# Designing an antibody Fv against a Bacteroidota nucleotidyltransferase domain-containing protein

One tyrosine stands out on our target, a nucleotidyltransferase domain-containing protein from Bacteroidota: it sits in a loop, where both chains of the starting antibody close around it. All structures and binding outcomes here are computed predictions, not laboratory measurements.

Target sequence: MKSPITMDSILQTLHNSLPALKSKYPLQTLGVYGSYSRGEETTNSDLDIVYETLPNTYLTLHNFLSLQQDLNQITQLKIDLVNKKYMNDVVWLTAQKDVVYV

Starting Fv: VH: EVQLQESGPSLVKPSQTLSLTCSVTGDSITDNYWSWIRKFPGNKLEYMGYILRPRSILYHPSLKSRISITRDTSKNQYYLQLNSVTTEDTATYYCARLDLGYWGQGTSVTVSS VL: DIVLTQSPATLSVTPGDSVSLSCRASQSINNDLHWYQQKSHESPRLLIKYATTLQSGIPSRFSGSGSGTDFTLSINSVETEDFGMYFCQQSYDELGTFGGGTKLEIK

Here is the predicted structure of the unmutated complex.
Amino acid sequence: MKSPITMDSILQTLHNSLPALKSKYPLQTLGVYGSYSRGEETTNSDLDIVYETLPNTYLTLHNFLSLQQDLNQITQLKIDLVNKKYMNDVVWLTAQKDVVYV
Amino acid sequence: EVQLQESGPSLVKPSQTLSLTCSVTGDSITDNYWSWIRKFPGNKLEYMGYILRPRSILYHPSLKSRISITRDTSKNQYYLQLNSVTTEDTATYYCARLDLGYWGQGTSVTVSS
Amino acid sequence: DIVLTQSPATLSVTPGDSVSLSCRASQSINNDLHWYQQKSHESPRLLIKYATTLQSGIPSRFSGSGSGTDFTLSINSVETEDFGMYFCQQSYDELGTFGGGTKLEIK
Repeated sequence: MKSPITMDSILQTLHNSLPALKSKYPLQTLGVYGSYSRGEETTNSDLDIVYETLPNTYLTLHNFLSLQQDLNQITQLKIDLVNKKYMNDVVWLTAQKDVVYV
Repeated sequence: EVQLQESGPSLVKPSQTLSLTCSVTGDSITDNYWSWIRKFPGNKLEYMGYILRPRSILYHPSLKSRISITRDTSKNQYYLQLNSVTTEDTATYYCARLDLGYWGQGTSVTVSS
Repeated sequence: DIVLTQSPATLSVTPGDSVSLSCRASQSINNDLHWYQQKSHESPRLLIKYATTLQSGIPSRFSGSGSGTDFTLSINSVETEDFGMYFCQQSYDELGTFGGGTKLEIK
């Protein structure tokens, strides 16, 4: 029987995985926002994750998809992954109020 | 065979919102990324953005304050909304599945009073 | 951001000539560069992926070479159907960008 997935367990899991993720991807920050950060999630809610890369670094589209898959495997949740650099500005104004950095 | 078809207005007034639809057949839009690209007069191409999942969306930095890309998986359609248009937004707009090299036929949009 | 500079802007040739079109990236993009052809009143057509991989249905007179910052599209013995615009596009960044294009026109 699977235990319920909570925001605290997600943050702990991501925190424990962060060194491995940073060794594989040029991540500066990793944050959780959206329904999980507000406590509004349902069983079918996607986990909204925003990241920034280190200055003057890039993810290829392949590496972006790989990161999304790695986060899916780590958390066992469907992942909505977005690079803050390419995010809609209005969406970020809302998300920044809720974001919890790993 | 994947086919993409753009639809929407051919004329939009400055300061209004441009809204376009891409209708997709031959594949589900729930998988992979689906793009919007435009070609300006003078043959310059701009990658406007893509959608992969409801909130996994990339926008060109010059557009990210006024662009929205959304989808409706039940209709197998995805959409472009560009707010506060100016005459510099006059272009041919394409929807595309870039990883496979599939493009729609394009729709010409003129922004003029 | 990654800038792609295509040269020349216009290339005037006679059918049967062999030509090379240049695309230069502002930084290394490995082989994450793709070539498109766009004829008048048509949608872009993918010719080459990943610098060198000729796409299905594209004539063998087209070839691509290069890596890092300097890339070349070659057309051996240009045919009348080849005239039009050619664009390079990079996928090294999540945001794909296009070069300014080269117009291949009849002399």

H: and L: mark the binder's heavy and light chains, each numbered sequentially; residues without a prefix belong to the target. Our tyrosine is Tyr86. The site also offers a hydrophobic helix face (Leu61, Phe64, Leu65), an acidic cluster (Asp46, Asp48, Asp80) and a loop running from Tyr58 to Thr60. Each round is compared with the current lead, initially the starting Fv.

## Round 1: H:p.Leu52Tyr

What does H:p.Leu52Tyr do in CDR-H2? Predicted affinity is lower, so the swap is dropped. Leucine rests against Phe64 and Leu65, whereas tyrosine keeps only Leu65. H:Tyr50 also loses Leu61, and H:Arg53 its hydrogen bond to the Ile79 backbone. The larger ring probably fits this helix face less well.

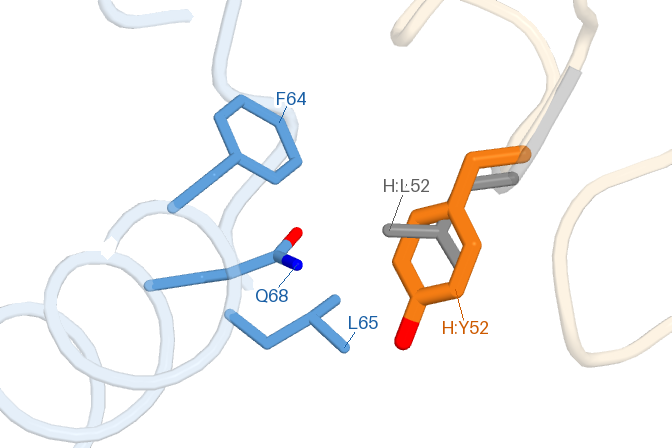
H:p.Leu52Tyr near Phe64, Leu65 and Gln68, with the old side chain gray, the new one orange and target residues blue. The close-ups each come from a single predicted structure, whose polar contacts are dashed; the text counts only contacts that most of the models share.

## Round 2: H:p.Leu58Trp

How does H:p.Leu58Trp, further along CDR-H2, fare? It ranks far lower. Leucine lies against Tyr86, and with tryptophan the complex cannot be modelled reliably. The indole may be too bulky for a spot that several binder residues share.

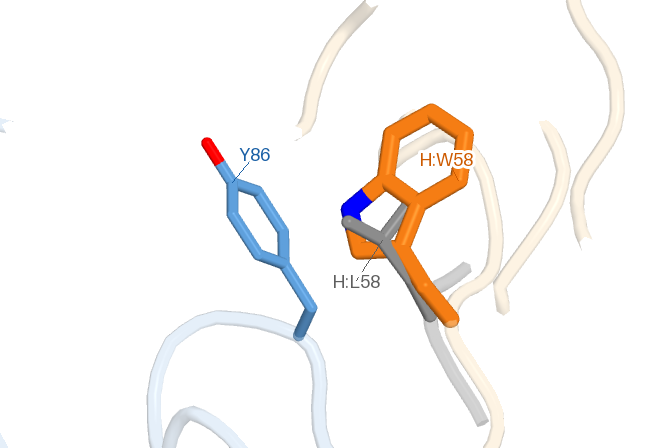
H:p.Leu58Trp beside Tyr86.

## Round 3: L:p.Tyr92Ala + L:p.Leu95Ile

What follows from L:p.Tyr92Ala + L:p.Leu95Ile in CDR-L3? The variant is a poorer predicted binder. L:Tyr92 leans on Tyr58 and forms a backbone hydrogen bond with Thr60; alanine only grazes that loop. Isoleucine keeps leucine's contact with Tyr86, and L:Asp1 and L:Glu94 gain contacts. The missing ring is a plausible cause, though the swaps are not separated.

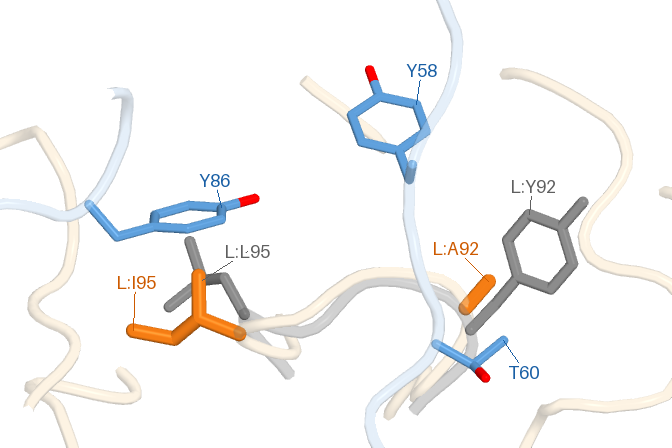
L:p.Tyr92Ala + L:p.Leu95Ile with Tyr58, Thr60 and Tyr86.

## Round 4: H:p.Arg55Asn + L:p.Leu95Phe

Where does H:p.Arg55Asn + L:p.Leu95Phe place the design? Far lower in the ranking. In CDR-H2, arginine's salt bridges to Asp48 and Asp80 give way to a hydrogen bond from the asparagine's backbone to Asp80. H:Arg53 also loses its bonds to Asp80 and Ile79. Phenylalanine still meets Tyr86, but its bulk might shift the binder, so either swap could be responsible.

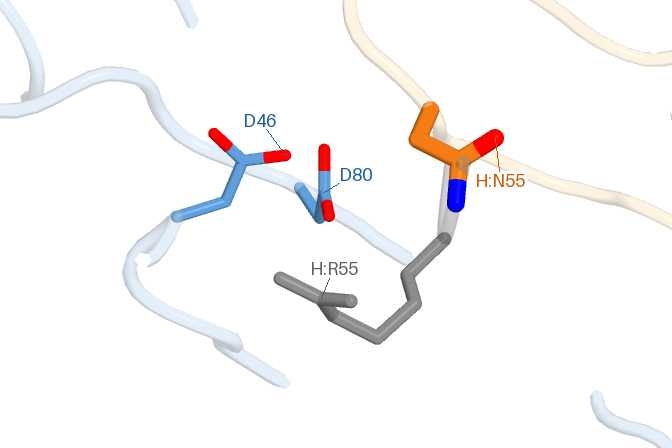
H:p.Arg55Asn near Asp46 and Asp80, with the old binder laid onto the new pose.

## Round 5: L:p.Tyr92Val

What does L:p.Tyr92Val do alone? Predicted affinity is much lower. No dependable binding mode emerges to replace tyrosine's contacts with Tyr58 and Thr60. A short, branched side chain probably cannot supply the broad surface that the ring presents to this loop.

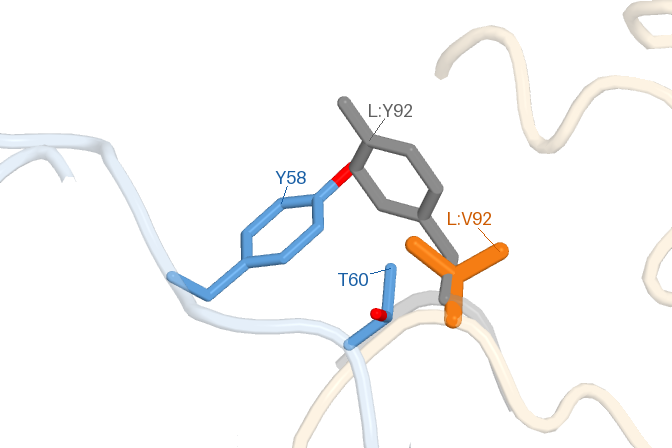
L:p.Tyr92Val next to Tyr58 and Thr60.

## Round 6: H:p.Pro54Asn + H:p.Arg55Asp

How does CDR-H2 respond to H:p.Pro54Asn + H:p.Arg55Asp? The design ranks far lower, and its placement is uncertain. Proline only brushes Asp46 and Asp80 but may brace the loop. Aspartate puts a negative charge where arginine pairs with Asp48 and Asp80. Repulsion and a looser loop could each contribute.

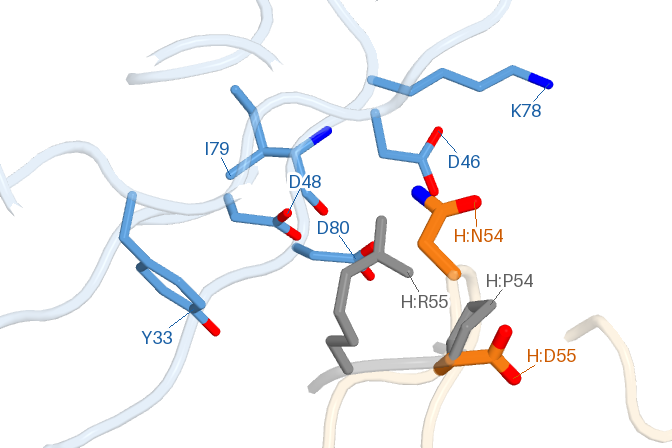
H:p.Pro54Asn + H:p.Arg55Asp near Asp46, Asp48 and Asp80, with the variant laid onto the earlier design's pose.

## Round 7: H:p.Arg53Gln

What comes of H:p.Arg53Gln, in the same loop? It makes a much poorer predicted binder. Arginine forms salt bridges with Asp46 and Asp80 and a hydrogen bond to the Ile79 backbone; neutral glutamine merely skims Gln68. H:Tyr50, H:Arg55 and H:Ser56 lose contacts too, suggesting that this positive charge anchors the loop.

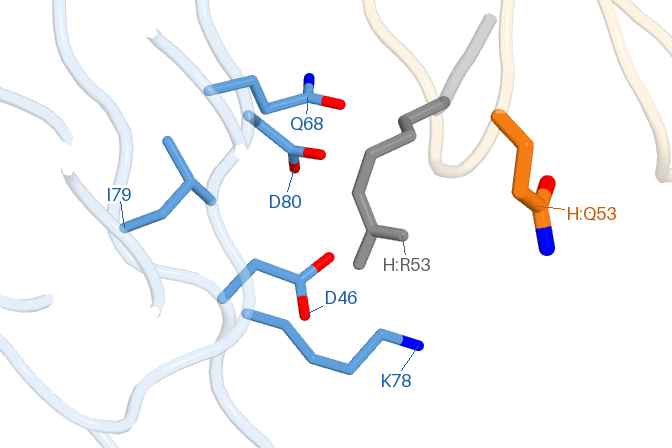
H:p.Arg53Gln with Asp46, Gln68, Ile79 and Asp80.

## Round 8: L:p.Glu94Phe

What is the effect of L:p.Glu94Phe in CDR-L3? Predicted affinity falls sharply, and the model finds no convincing complex. Glutamate hydrogen-bonds to Tyr51 and Asn83, pairs its backbone with that of Leu59, and nestles against Leu59 and Phe64. Phenylalanine might suit those hydrophobic neighbours, but its ring offers the polar ones no equivalent bonds.

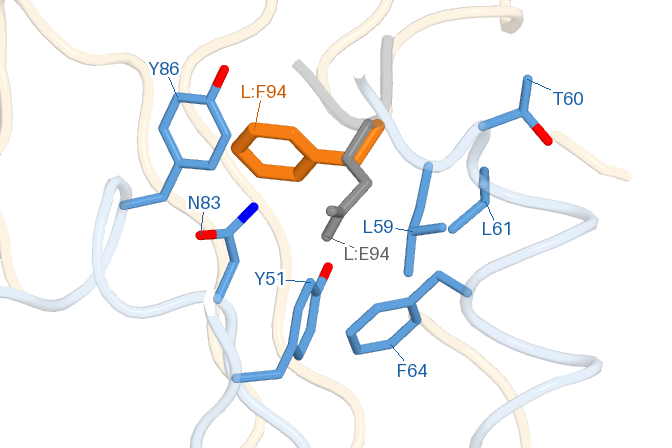
L:p.Glu94Phe among Tyr51, Leu59, Phe64 and Asn83.

## Round 9: H:p.Tyr50Glu

How does H:p.Tyr50Glu, at the start of CDR-H2, compare? It ranks far lower. Tyrosine sits against Leu61, while the glutamate variant has no trustworthy docking arrangement. Burying a charge beside that leucine is probably costly, and the ring may also support the binder's own structure.

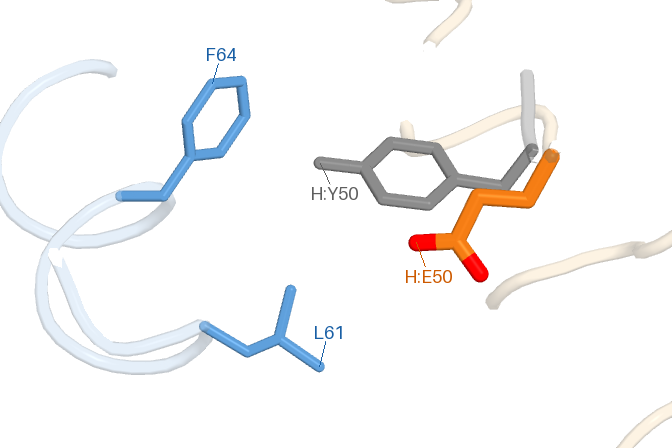
H:p.Tyr50Glu near Leu61 and Phe64.

## Round 10: H:p.Arg53Asn + H:p.Arg55His

What happens with H:p.Arg53Asn + H:p.Arg55His? Predicted affinity is much lower, with no reliable structure for the complex. The arginines together engage Asp46, Asp48 and Asp80, and their replacements are shorter and largely uncharged. The result fits round 7, where losing H:Arg53 alone is enough for a large drop.

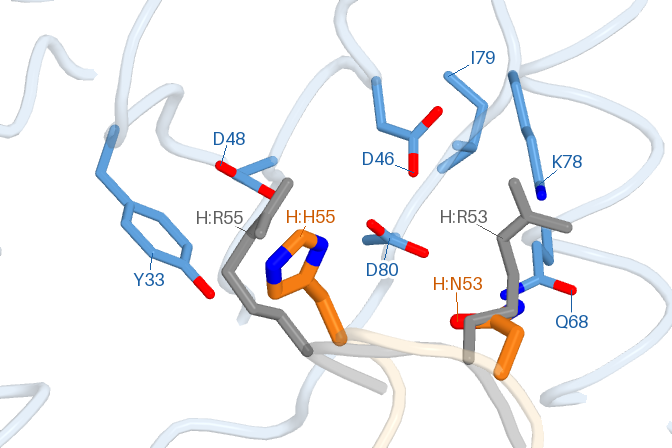
H:p.Arg53Asn + H:p.Arg55His facing Asp46, Asp48 and Asp80.

## Round 11: H:p.Ser56Asn + L:p.Asp93Leu

How does H:p.Ser56Asn + L:p.Asp93Leu, spanning CDR-H2 and CDR-L3, perform? It is a poorer predicted binder. Asparagine keeps serine's hydrogen bonds to Gln68 and the Leu81 backbone and reaches Phe64, but gives up the bond to Asp80. Leucine retains aspartate's contact with Tyr58 but loses Tyr86, hydrogen bond included.

L:Tyr92 and L:Glu94 gain contacts while H:Tyr50, H:Leu52 and H:Arg55 shed some, so the cost cannot be assigned to one swap. The starting Fv remains the current lead.

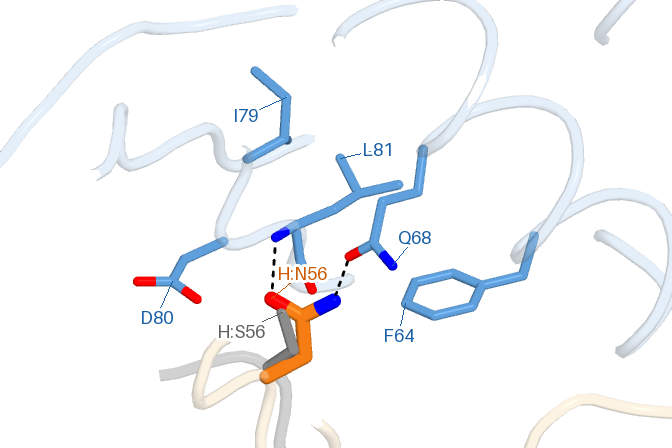
H:p.Ser56Asn with Phe64, Gln68, Asp80 and Leu81.

## Round 12: L:p.Tyr92Ser + L:p.Leu95Val

What does L:p.Tyr92Ser + L:p.Leu95Val bring? The design ranks far lower and cannot be placed with confidence. Both side chains shrink, one facing Tyr58 and the other Tyr86. Rounds 3 and 5 make the lost tyrosine a likely cause, although valine may add to it.

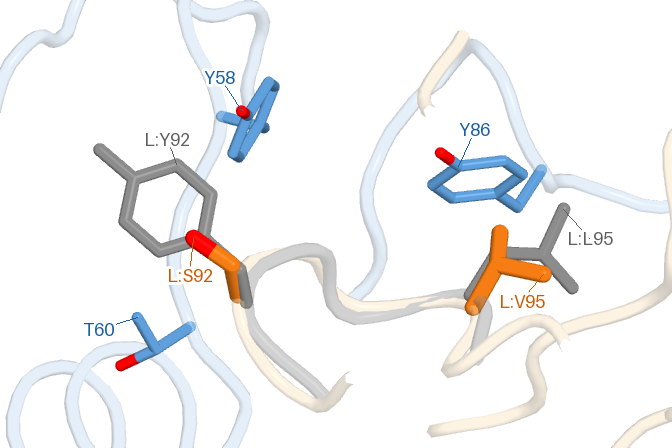
L:p.Tyr92Ser + L:p.Leu95Val with Tyr58, Thr60 and Tyr86.

## Round 13: H:p.Arg55Asn + L:p.Asp93Trp

Where does H:p.Arg55Asn + L:p.Asp93Trp leave the design? Predicted affinity is higher, and this becomes the current lead. Asparagine trades arginine's salt bridges for a hydrogen bond to Asp48 while staying against Asp80. Tryptophan gives up aspartate's hold on Tyr86 but spreads across Tyr58, Leu59 and Thr60. L:Tyr92 gains contact with Thr60 and a backbone hydrogen bond with Leu61.

Meanwhile H:Tyr50 loses Leu61, H:Leu52 loses Leu65, and H:Ser56 touches Asp80 without bonding to it. The broad indole plausibly outweighs these losses, but neither swap is tested alone. Set beside round 4, this shows that the same asparagine can fare very differently with another partner.

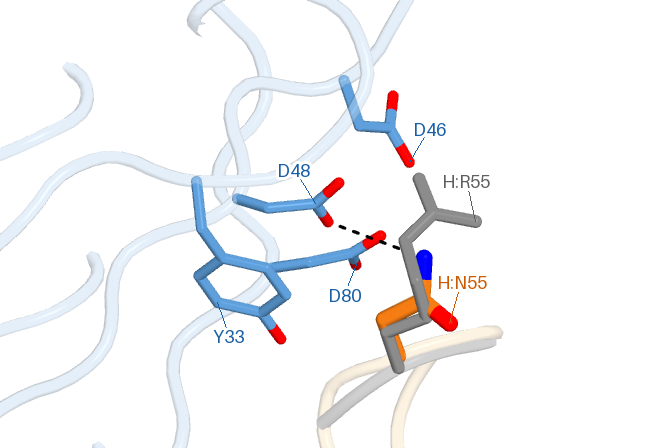
H:p.Arg55Asn near Asp46, Asp48 and Asp80.

## Round 14: H:p.Tyr33Asn + H:p.Ser56Gly

What does H:p.Tyr33Asn + H:p.Ser56Gly do to the current lead? It ranks lower and is set aside. In CDR-H1, tyrosine rests on Leu61, which asparagine hardly reaches. Glycine loses serine's contact with Asp80 and its hydrogen bond to the Leu81 backbone. H:Leu52 gains contacts along the helix, but H:Arg53 loses its bond to Ile79 and H:Asn55 its bond to Asp48. Lost hydrophobic cover and a more flexible CDR-H2 may both matter.

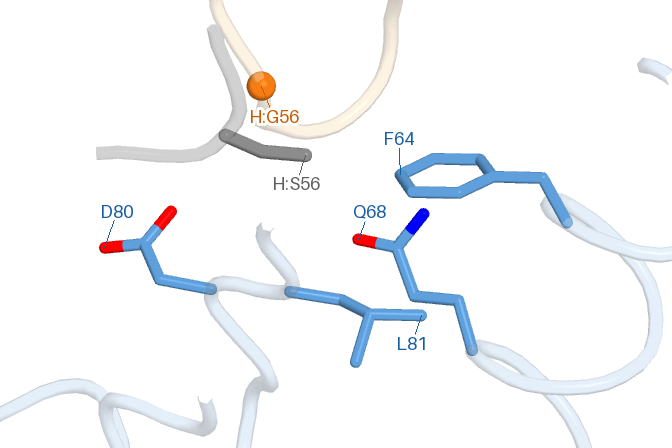
H:p.Ser56Gly with Gln68, Asp80 and Leu81.

## Round 15: L:p.Asn30Gly

What about L:p.Asn30Gly in CDR-L1? The result is a much poorer predicted binder. Neither residue has a lasting contact with the target, yet L:Trp93 loses Leu59 and Thr60. The effect appears indirect: asparagine may help hold the neighbouring CDR-L3 in position.

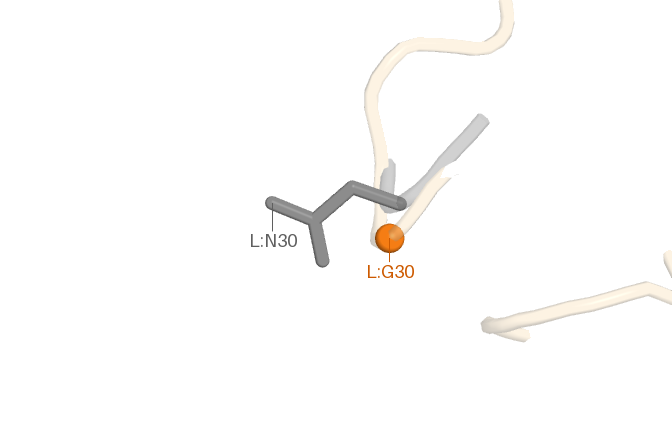
L:p.Asn30Gly, with no target residue close enough to be drawn.

## Round 16: L:p.Ile29Val

How does L:p.Ile29Val, one position earlier, fare? It ranks higher and joins the current lead. Valine is a methylene group smaller than isoleucine, and neither engages the target steadily. The contacts do not explain the gain; a subtle change in how CDR-L1 sits is one possibility.

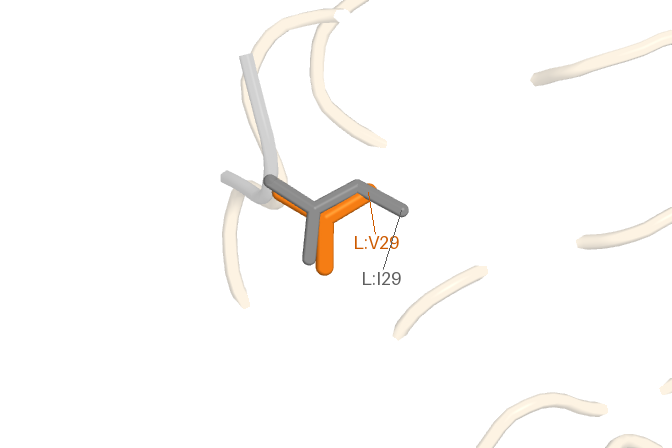
L:p.Ile29Val, with no target residue near enough to show.

## Round 17: H:p.Tyr33Leu

What does H:p.Tyr33Leu change? Predicted affinity is higher, so the swap is carried forward. Leucine keeps tyrosine's contact with Leu61, and the framework residue H:Lys64 gains one with Tyr86. A compact hydrophobic side chain may fit Leu61 more comfortably than the ring, while preserving the cover that asparagine lacks in round 14.

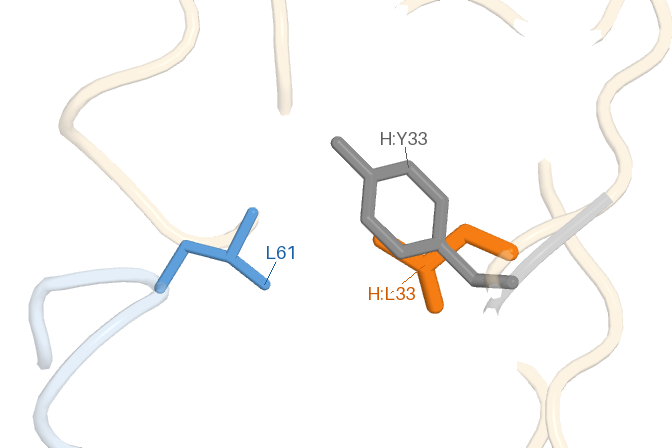
H:p.Tyr33Leu beside Leu61.

## Round 18: H:p.Asn55Ser

What follows from H:p.Asn55Ser? It is a poorer predicted binder, and asparagine stays. Asparagine hydrogen-bonds to Asp48, lies against Asp80 and bonds to it through its backbone. Serine makes only glancing contact with Asp46 and Asp80, and H:Arg53 loses some contact with Asp80. Serine seems too short to reach Asp48.

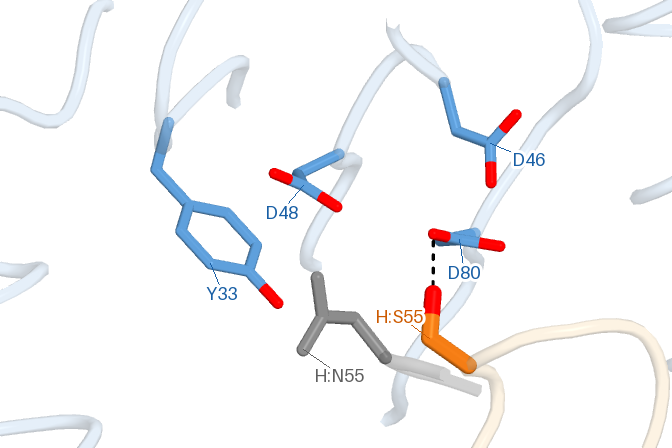
H:p.Asn55Ser near Asp46, Asp48 and Asp80.

## The resulting design

The best design overall comes from round 17 and carries H:p.Tyr33Leu + H:p.Arg55Asn + L:p.Ile29Val + L:p.Asp93Trp. It ranks far higher than the starting Fv, and its interface is predicted with confidence.

Final Fv: VH: EVQLQESGPSLVKPSQTLSLTCSVTGDSITDNLWSWIRKFPGNKLEYMGYILRPNSILYHPSLKSRISITRDTSKNQYYLQLNSVTTEDTATYYCARLDLGYWGQGTSVTVSS VL: DIVLTQSPATLSVTPGDSVSLSCRASQSVNNDLHWYQQKSHESPRLLIKYATTLQSGIPSRFSGSGSGTDFTLSINSVETEDFGMYFCQQSYWELGTFGGGTKLEIK

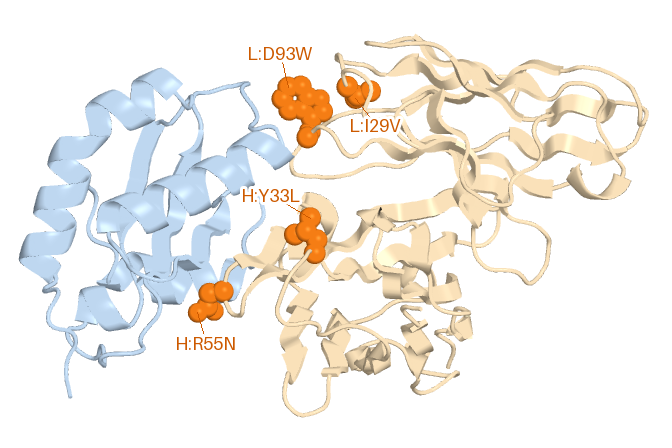
The whole final complex, with the target pale blue, the binder pale orange and side chains that differ from the start as orange spheres.

## What this target wants from a binder

At the acidic cluster, the predictions favor the positive charge of H:Arg53, supported by H:Asn55 bonding to Asp48 and H:Ser56 bonding to Gln68 and the Leu81 backbone. Along the Tyr58 to Thr60 loop, they favor the aromatic surfaces of L:Tyr92 and L:Trp93, though the tryptophan and H:Asn55 succeed only as a tested pair. L:Glu94 supplies the polar partner for Tyr51 and Asn83.

Moderately sized hydrophobic side chains suit the rest: H:Leu33 against Leu61, and H:Leu58 and L:Leu95 against Tyr86. H:Tyr59 and the framework, notably H:Pro61, H:Lys64 and L:Asp1, hold the stretch from Lys85 to Asp89, but no round varies them. Behind the interface, L:Val29 and L:Asn30 are preferred.

The predictions argue against neutralizing H:Arg53, shrinking L:Tyr92, putting a negative charge in place of H:Tyr50, or introducing glycine at L:Asn30. They also discourage bulky rings in place of H:Leu52, H:Leu58 or L:Glu94 and, less certainly, an acid facing the target's aspartates.